A glycine in a strand of the target, a bacterial pyrimidine/purine nucleoside phosphorylase, lay at the heart of the binding site, where its lack of a side chain left the backbone open to close approach. An 84-residue minibinder was varied against this site, and each mutant was compared with the incumbent, the best design up to that point. All structures and outcomes described here were computed, and none was measured in the laboratory.

Target sequence: MSFSVNHYFDNKVTSIAFESAQGPCTSGVMSPGEYTFGTTQHELMKVVEGELVVKLPNSDEWTSYPAGTEFEVEANVSFDVKVSVATAYLCFYS

Starting binder sequence: DVSNPPEVRREMRRLARRIRALIREGRPFDPELNDFVGYLAQFKRAGNAPQMAAEAEELIAELSKSDSEAAKRIAALVRRRFLD

In silico complex, binder last:
């Protein structure tokens, strides 16, 4: 049995989908780069190793989220991410 | 690669149709949406606003063929981010 693996942005971002006790989840890695993500559900993003520098739709500024921090994104919006070092994360959907 | 617009346009049209199909089937479409949005963002960063706007409008037109609330929400997101 293998997990569902998703590749985004020419394989620069890869995630593995699974069902957690808190609901649908992905665990993934972003390689260095700049990305724009659209959302279909509310997301709780937890940074595990590395750093995401994020511009949320309700903010005019970029905010650093290093390992051990988290942020939320509403459903049906977009947000921008800058990654300077390969970064591992968990994302919970609700 | 946005440096080859005909190939990128072809992929983006395929993604748009796939997104609509997944919405109709009630299936997740986040990967397809993010790839499409990623191309739009690349056009924006490359300073190719006309191509970005053209492809954003094509996705919105494809989604408008659906009465789904999900399609309406995604169309609104794309318009707000890339056309407004």
């Amino acid at each position: 049995m293998s997990f569902s693996v998703n590749h985004y942005f020419d394989n620069k971002v890869t995630s593995i989908a699974f069902e957690s006790a808190q609901g649908p989840c992905t665990s993934g890695v972003m390689s260095p780069g700049e990305y724009t993500f659209g959302t279909t559900q509310h997301e709780l993003m937890k940074v595990v190793e590395g750093e995401l520098v994020v511009k949320l739709p309700n903010s005019d500024e970029w905010t650093s989220y290093p390992a051990g921090t988290e942020f939320e994104v509403e459903a049906n919006v977009s947000f921008d991410v800058k990654v300077s070092v390969a970064t591992a994360y968990l994302c919970f959907y609700s | 690669d946005v440096s080859n617009p005909p190939e990128v346009r072809r992929e983006m049209r395929r993604l748009a149709r796939r997104i609509r199909a997944l919405i109709r089937e009630g299936r997740p479409f986040d990967p397809e949406l993010n790839d499409f949005v990623g191309y739009l963002a690349q056009f924006k960063r490359a300073g190719n606003a006309p191509q970005m706007a053209a492809e954003a409008e094509e996705l919105i037109a494809e989604l408008s063929k659906s009465d789904s609330e999900a399609a309406k929400r995604i169309a609104a997101l794309v318009r707000r981010r890339f056309l407004d």

In the starting complex, binder helix 2 lay against that glycine, G38, and against target Y8, F9, T36, F37 and T40. Binder helix 4 met the target strand carrying N76, V77, S78 and D80.

## Mutant 1: R80T and R81W

Two mutations were made in binder helix 4, R80T and R81W, and the predicted outcome was a decline in binding. Binder R81 had formed a hydrogen bond to target S78 and a salt bridge with target D80, whereas R80 had only grazed target N76 and V77. The mutant could not be placed reliably on the target. Tryptophan cannot replace a salt bridge, which may explain the decline, but the two mutations were not separated here.

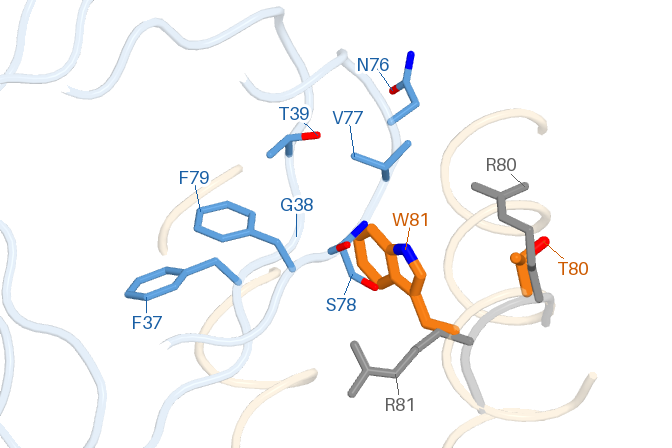
R80T and R81W, laid onto the earlier pose, are shown near target F37, G38, N76, V77 and S78, with old side chains gray, new ones orange and target residues blue. Each close-up shows one of several predicted models, with close polar atoms joined by dashes; some don't hold up in repeat predictions, and the text doesn't count them.

## Mutant 2: P31A and N34T

In the computational screen, P31A with N34T was predicted to weaken binding. In binder helix 2, P31 had rested on target Y8, while N34 had lain against target Y8 and F37 and hydrogen-bonded to the backbone of target G38. No dependable binding mode emerged for the mutant. The fit against this aromatic patch may have been disturbed by either mutation or by both.

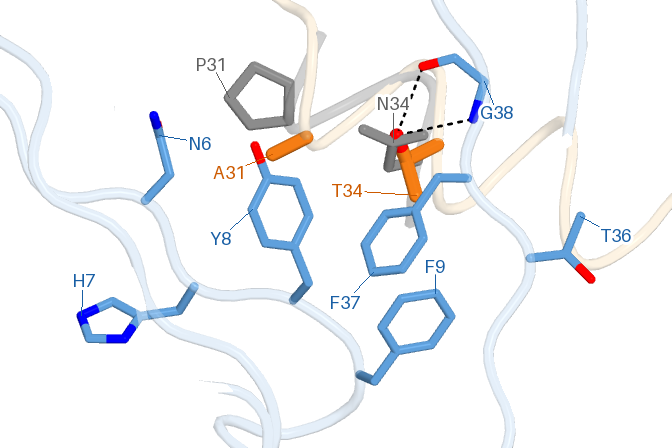
P31A and N34T are shown with target N6, Y8, F9, F37 and G38.

## Mutant 3: R80M

When R80M was introduced alone, the complex was predicted to be weaker, and the starting design remained the incumbent. Binder R80 had made only glancing contact with target N76 and V77, yet methionine left the binder's position uncertain. The direct contacts did not explain this, although the arginine's charge may have mattered indirectly.

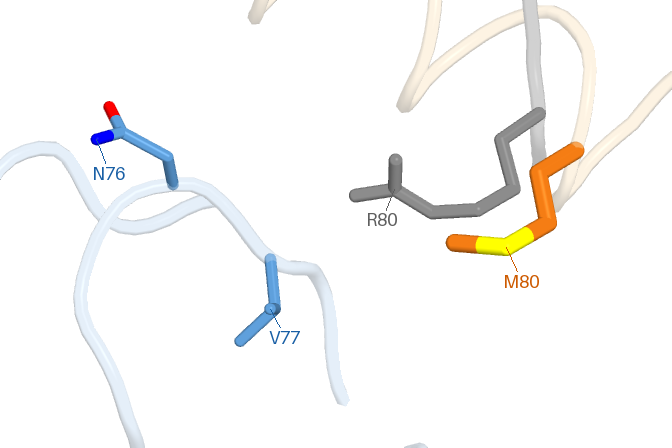
R80M is shown with target N76 and V77.

## Mutant 4: N34S and L77M

With N34S and L77M, interaction with the target was predicted to be strongly favoured, and this mutant became the incumbent. Like the asparagine before it, binder S34 lay against target Y8 and F37 and hydrogen-bonded to the backbone of target G38. In helix 4, M77 kept the leucine's contacts with target N76 and V77.

Because the partners were unchanged, the gain presumably came from fit. The smaller serine may have let helix 2 settle against the strand, or the flexible methionine may have followed the surface more closely. Neither mutation could be credited alone.

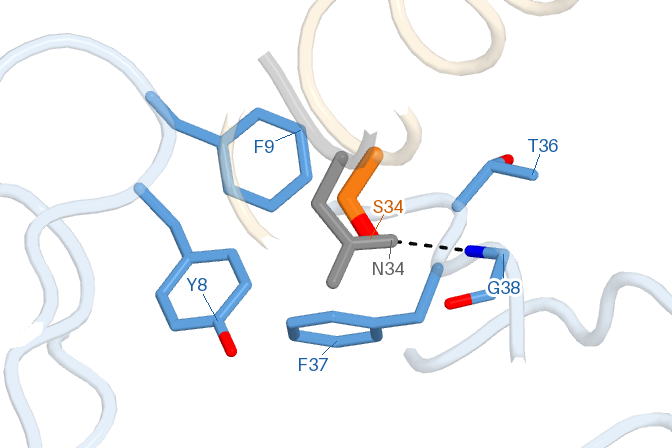
N34S is shown with target Y8, F9, T36, F37 and G38.

## Mutant 5: P31Y

The binder was altered by P31Y, and its modelled grip on the target was greatly loosened. Binder P31, near the start of helix 2, had rested on target N6 and Y8. Tyrosine kept those contacts and added hydrogen bonds to target N6 and S15, while binder D30 gained one to the backbone of target T40. These additions did not account for the result. Proline's compact, rigid ring often suits the first turn of a helix and may have been worth more than the new bonds.

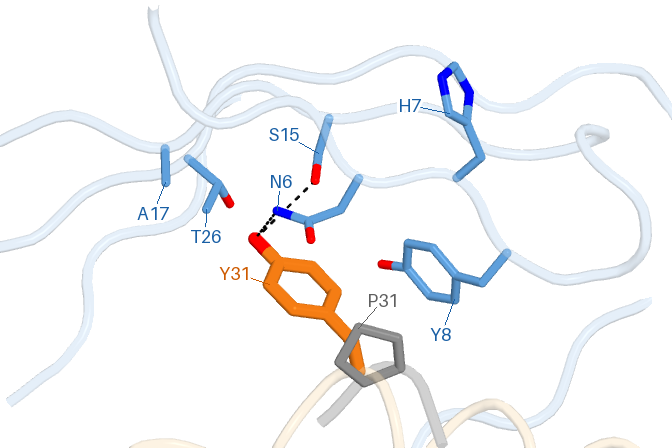
P31Y is shown with target N6, H7, Y8 and S15.

## Mutant 6: A70Q

The predicted grip of the A70Q mutant tightened, and the mutation was carried forward. Binder A70, in helix 4, had made no lasting contact with the target, whereas glutamine hydrogen-bonded to target N76. Its longer side chain, tipped with an amide that can both donate and accept hydrogen bonds, apparently reached a polar partner that alanine could not use.

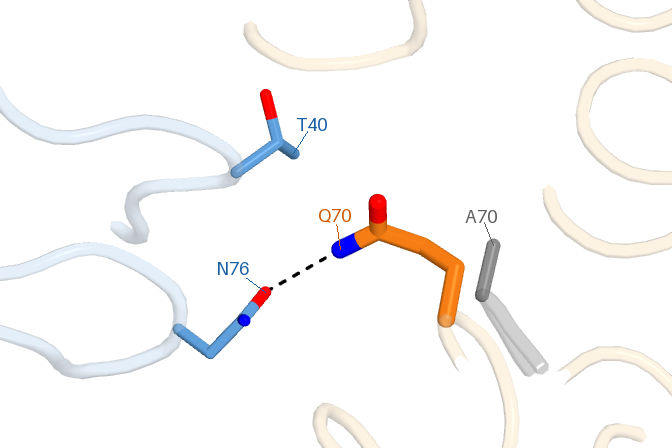
A70Q is shown with target T40 and N76.

## Mutant 7: G38N

The mutation G38N was made in binder helix 2, and the predicted outcome was an improvement in binding. The binder's glycine had scarcely reached target F9 and T36. Asparagine lay against F9 and hydrogen-bonded to the backbone of T36, probably filling unused space while satisfying an exposed polar group of the strand.

Elsewhere, binder D30 and Q70 gained hydrogen bonds to the backbone of target T40, and binder M77 exchanged its contact with target N76 for one with S78. This mutant became the incumbent.

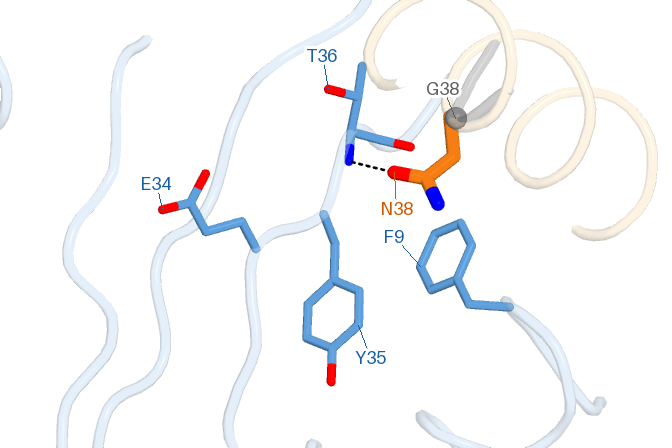
Binder G38N is shown with target F9, E34, Y35 and T36.

## Mutant 8: L33A

In the screen, L33A was predicted to weaken binding sharply. Binder L33, in helix 2, had covered target G38, but alanine made no steady contact. Also lost were the hydrogen bond from binder D30 to the target T40 backbone and a salt bridge that the incumbent had formed between binder R45 and target E34. Since glycine offers no side chain, close packing here probably depended on the binder supplying the nonpolar bulk.

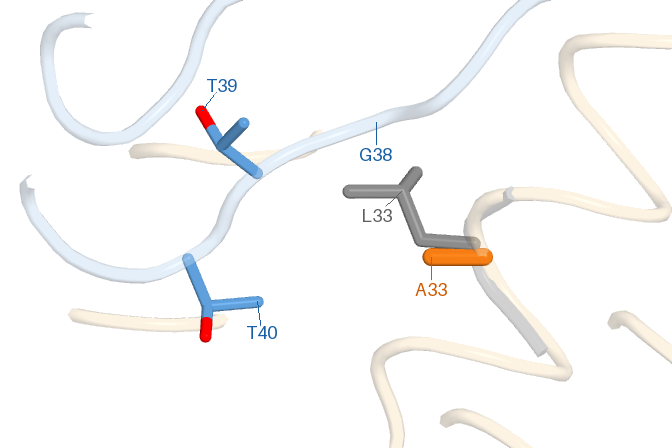
L33A is shown with target G38, T39 and T40.

## Mutant 9: F29I and M77A

When F29I and M77A were introduced together, the computed complex was weaker. In the binder loop before helix 2, isoleucine kept the phenylalanine's contact with target T40, although neighbouring D30 lost its bond to the T40 backbone. In helix 4, A77 touched target N76 but no longer reached V77 and S78 as methionine had. Reduced coverage of that strand was a plausible cause, though loss of the aromatic ring could also have contributed.

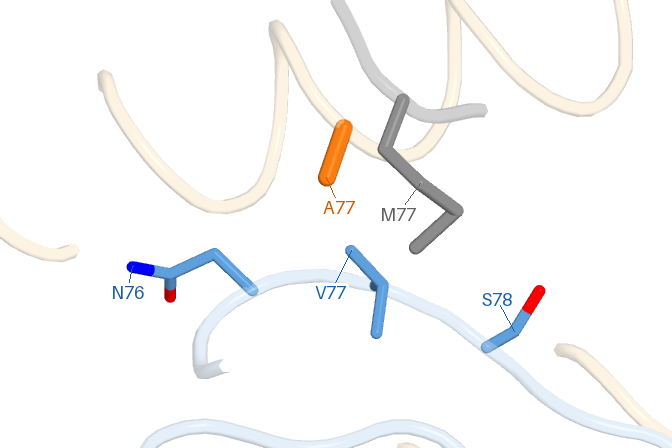
M77A is shown with target N76, V77 and S78.

## Mutant 10: E58V

With E58V, interaction with the target was predicted to be essentially unaffected, and the incumbent was retained. Neither glutamate nor valine at this position in binder helix 3 engaged the target consistently. Binder M77 gained contact with target N76 and binder D30 lost its bond to the target T40 backbone, with no evident net effect.

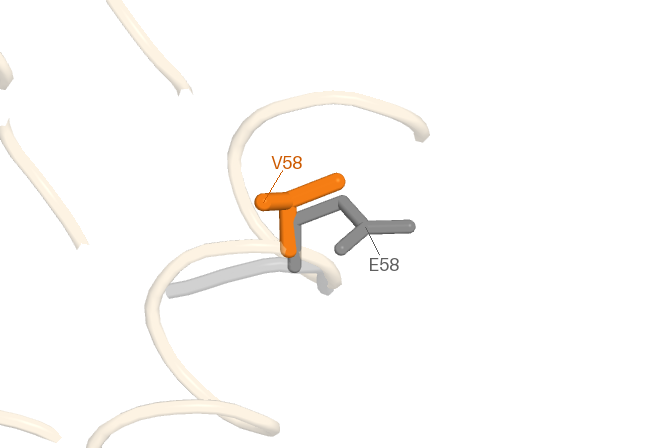
E58V is shown, with no target residue close enough to be drawn.

## Mutant 11: D30Y and L33N

The binder was altered by D30Y and L33N, and its predicted grip was severely loosened. Binder D30 had rested on target T40 and hydrogen-bonded to it, despite lying near the like-charged target E43, and L33 had covered target G38. The mutant had no well-defined position on the target. Any relief of charge repulsion was apparently outweighed by the bulky tyrosine, the polar replacement for leucine, or both.

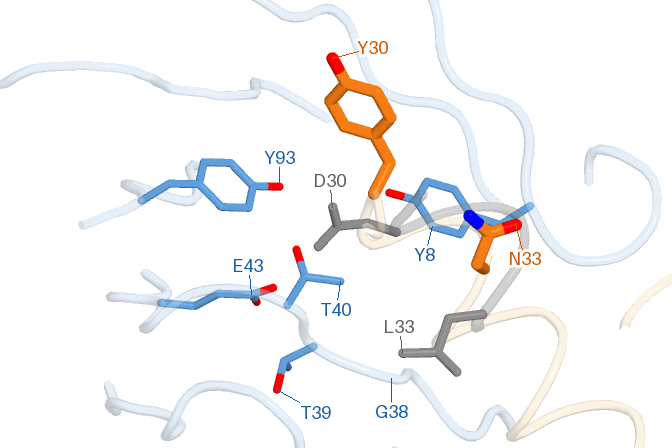
D30Y and L33N, laid onto the earlier pose, are shown with target Y8, G38, T40 and E43.

## Mutant 12: R45P

The modelled grip of the R45P mutant loosened greatly. Binder R45 had formed the salt bridge with target E34, and no trustworthy arrangement of the complex was found after its replacement. Proline removed the charge and, lacking a backbone amide hydrogen, may also have distorted this later part of helix 2. The size of the loss therefore could not be assigned to the salt bridge alone.

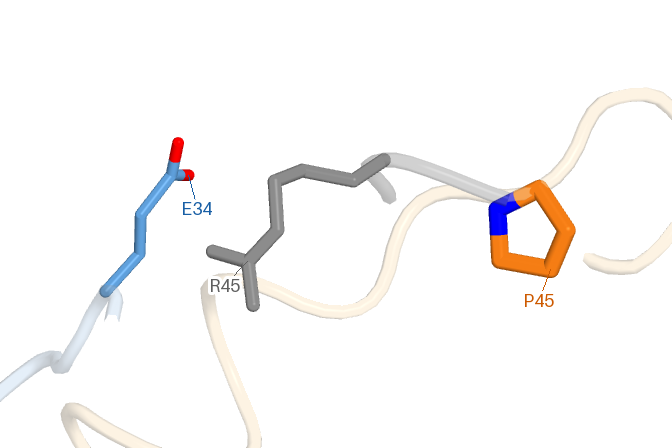
R45P, laid onto the earlier pose, is shown with target E34.

## Mutant 13: A41Y

The mutation A41Y was made in binder helix 2, and the predicted outcome was a large decline in binding. Alanine had only brushed target T36. Tyrosine pressed against target T36, G38 and S78, but the binder sat differently on the target. The ring probably did not fit the original arrangement, so that its new contacts came at the expense of the wider interface.

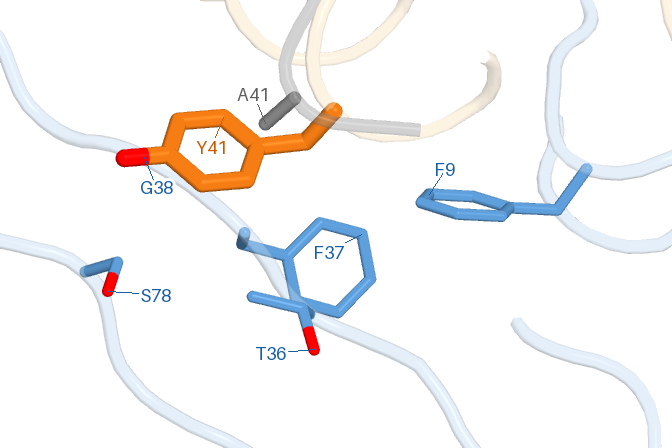
A41Y is shown with target T36, G38 and S78, with the old binder laid onto the new pose.

## Mutant 14: P31Y and S34I

In the screen, P31Y with S34I was predicted to weaken binding greatly. Binder Y31 kept the contacts with target N6 and Y8 and hydrogen-bonded to N6. Binder I34 still lay against target Y8, F9 and F37 but, having no hydroxyl, lost the serine's bond to the target G38 backbone. Binder D30 and D35 also lost their bonds to the backbone of target T40 and F9, respectively.

This suggested poorer polar anchoring of helix 2. However, P31Y alone had already caused a large predicted loss, so the share due to S34I remained unknown.

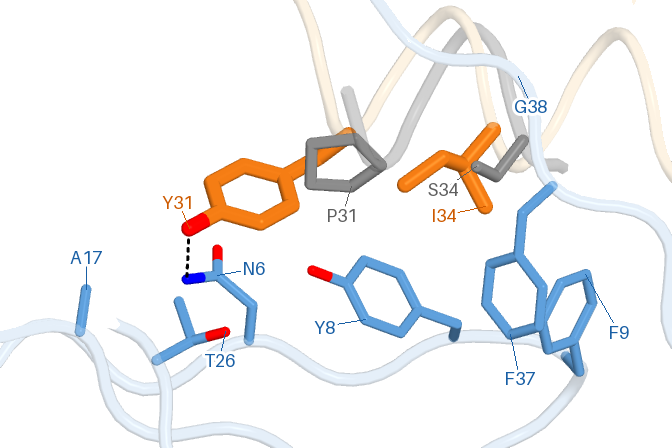
P31Y and S34I are shown with target N6, Y8, F9, F37 and G38.

## Mutant 15: S68A

When S68A was introduced, the predicted strength of the complex was little different, and the mutation was not kept. Neither residue at this binder loop position made sustained contact with the target. Binder M77 traded target S78 for N76, and binder D30 again lost its bond to the target T40 backbone, suggesting that these particular contacts were dispensable.

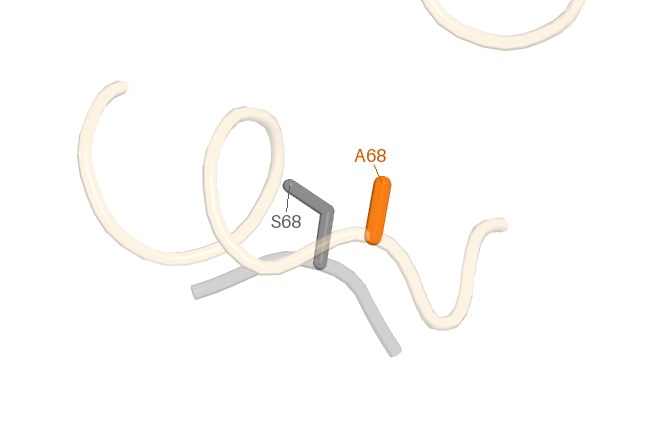
S68A is shown, with no target residue near enough to be drawn.

## Mutant 16: D35E

With D35E, interaction with the target was predicted to be disfavoured. In binder helix 2, glutamate kept the aspartate's hydrogen bond to the target F9 backbone and also packed against that residue. Binder V37, R45 and M77 gained packing with target F37, E34 and N76, respectively, while binder P31 lost contact with target N6. The contacts gave no clear explanation, although holding the same bond with a longer side chain may have shifted the helix.

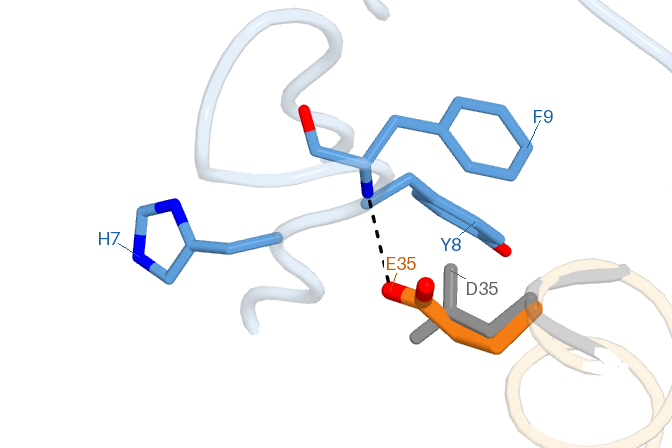
D35E is shown with target H7, Y8 and F9.

## Mutant 17: A49R

The computed grip of the A49R mutant neither tightened nor loosened appreciably, and the incumbent stood. Like alanine, arginine at this position in binder helix 3 found no steady partner on the target. The small contact changes elsewhere matched those seen with E58V.

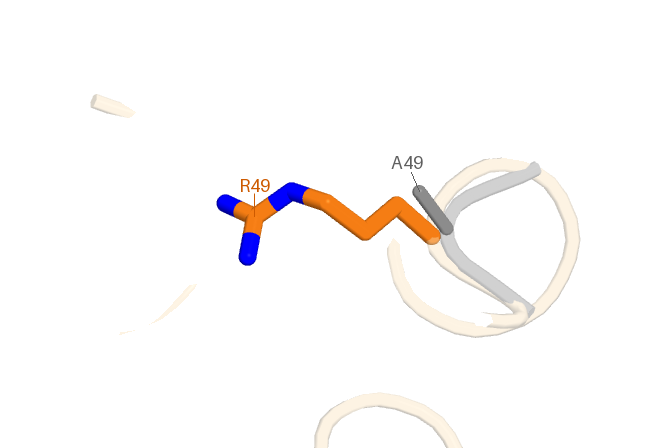
A49R is shown, with no target residue within drawing range.

## The resulting design

The best design overall was mutant 7, which carried N34S, G38N, A70Q and L77M. It was predicted to bind far better than the starting binder, and its interface was modelled with confidence.

Final binder sequence: DVSNPPEVRREMRRLARRIRALIREGRPFDPELSDFVNYLAQFKRAGNAPQMAAEAEELIAELSKSDSEQAKRIAAMVRRRFLD

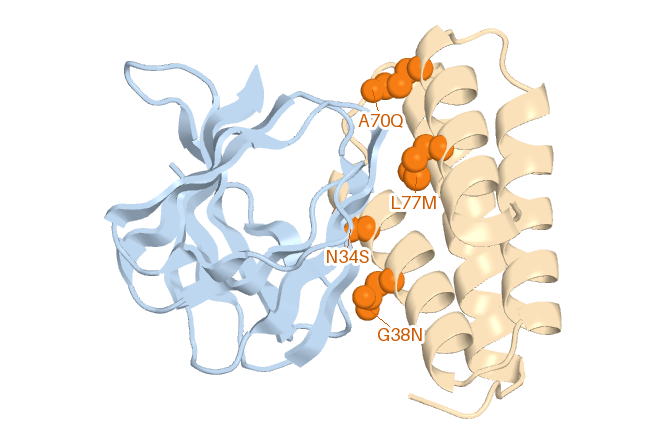
The whole final complex is shown with the target pale blue, the binder pale orange and the side chains that differ from the start as orange spheres.

The predictions favoured a binder whose helix 2 combined close packing with hydrogen bonds to the target backbone. Short polar side chains at binder S34, D35 and N38 bonded to the backbone of target G38, F9 and T36, respectively. Nonpolar binder L33 covered the target glycine, compact P31 rested on target N6 and Y8, and V37 and the small A41 faced target T36. At either end, binder F29 and D30 met target T40, and positively charged R45 paired with target E34.

On helix 4, the favoured design offered an amide at Q70 for target T40 and N76, a long nonpolar side chain at M77 for target V77 and S78, and a positive charge at R81 for target D80. Arginine was also preferred at binder position 80, despite little direct contact. The preferences at binder positions 29, 30, 34, 77 and 81 were less certain, because they rested on paired mutations.

The predictions argued against tyrosine at binder positions 31 and 41, truncating L33, lengthening D35 and placing proline at position 45, while mutations that stayed out of the target's reach offered no gain. Added contacts were not sufficient in themselves, and were most clearly favoured where a modest polar side chain reached a nearby hydrogen-bonding partner without displacing the binder.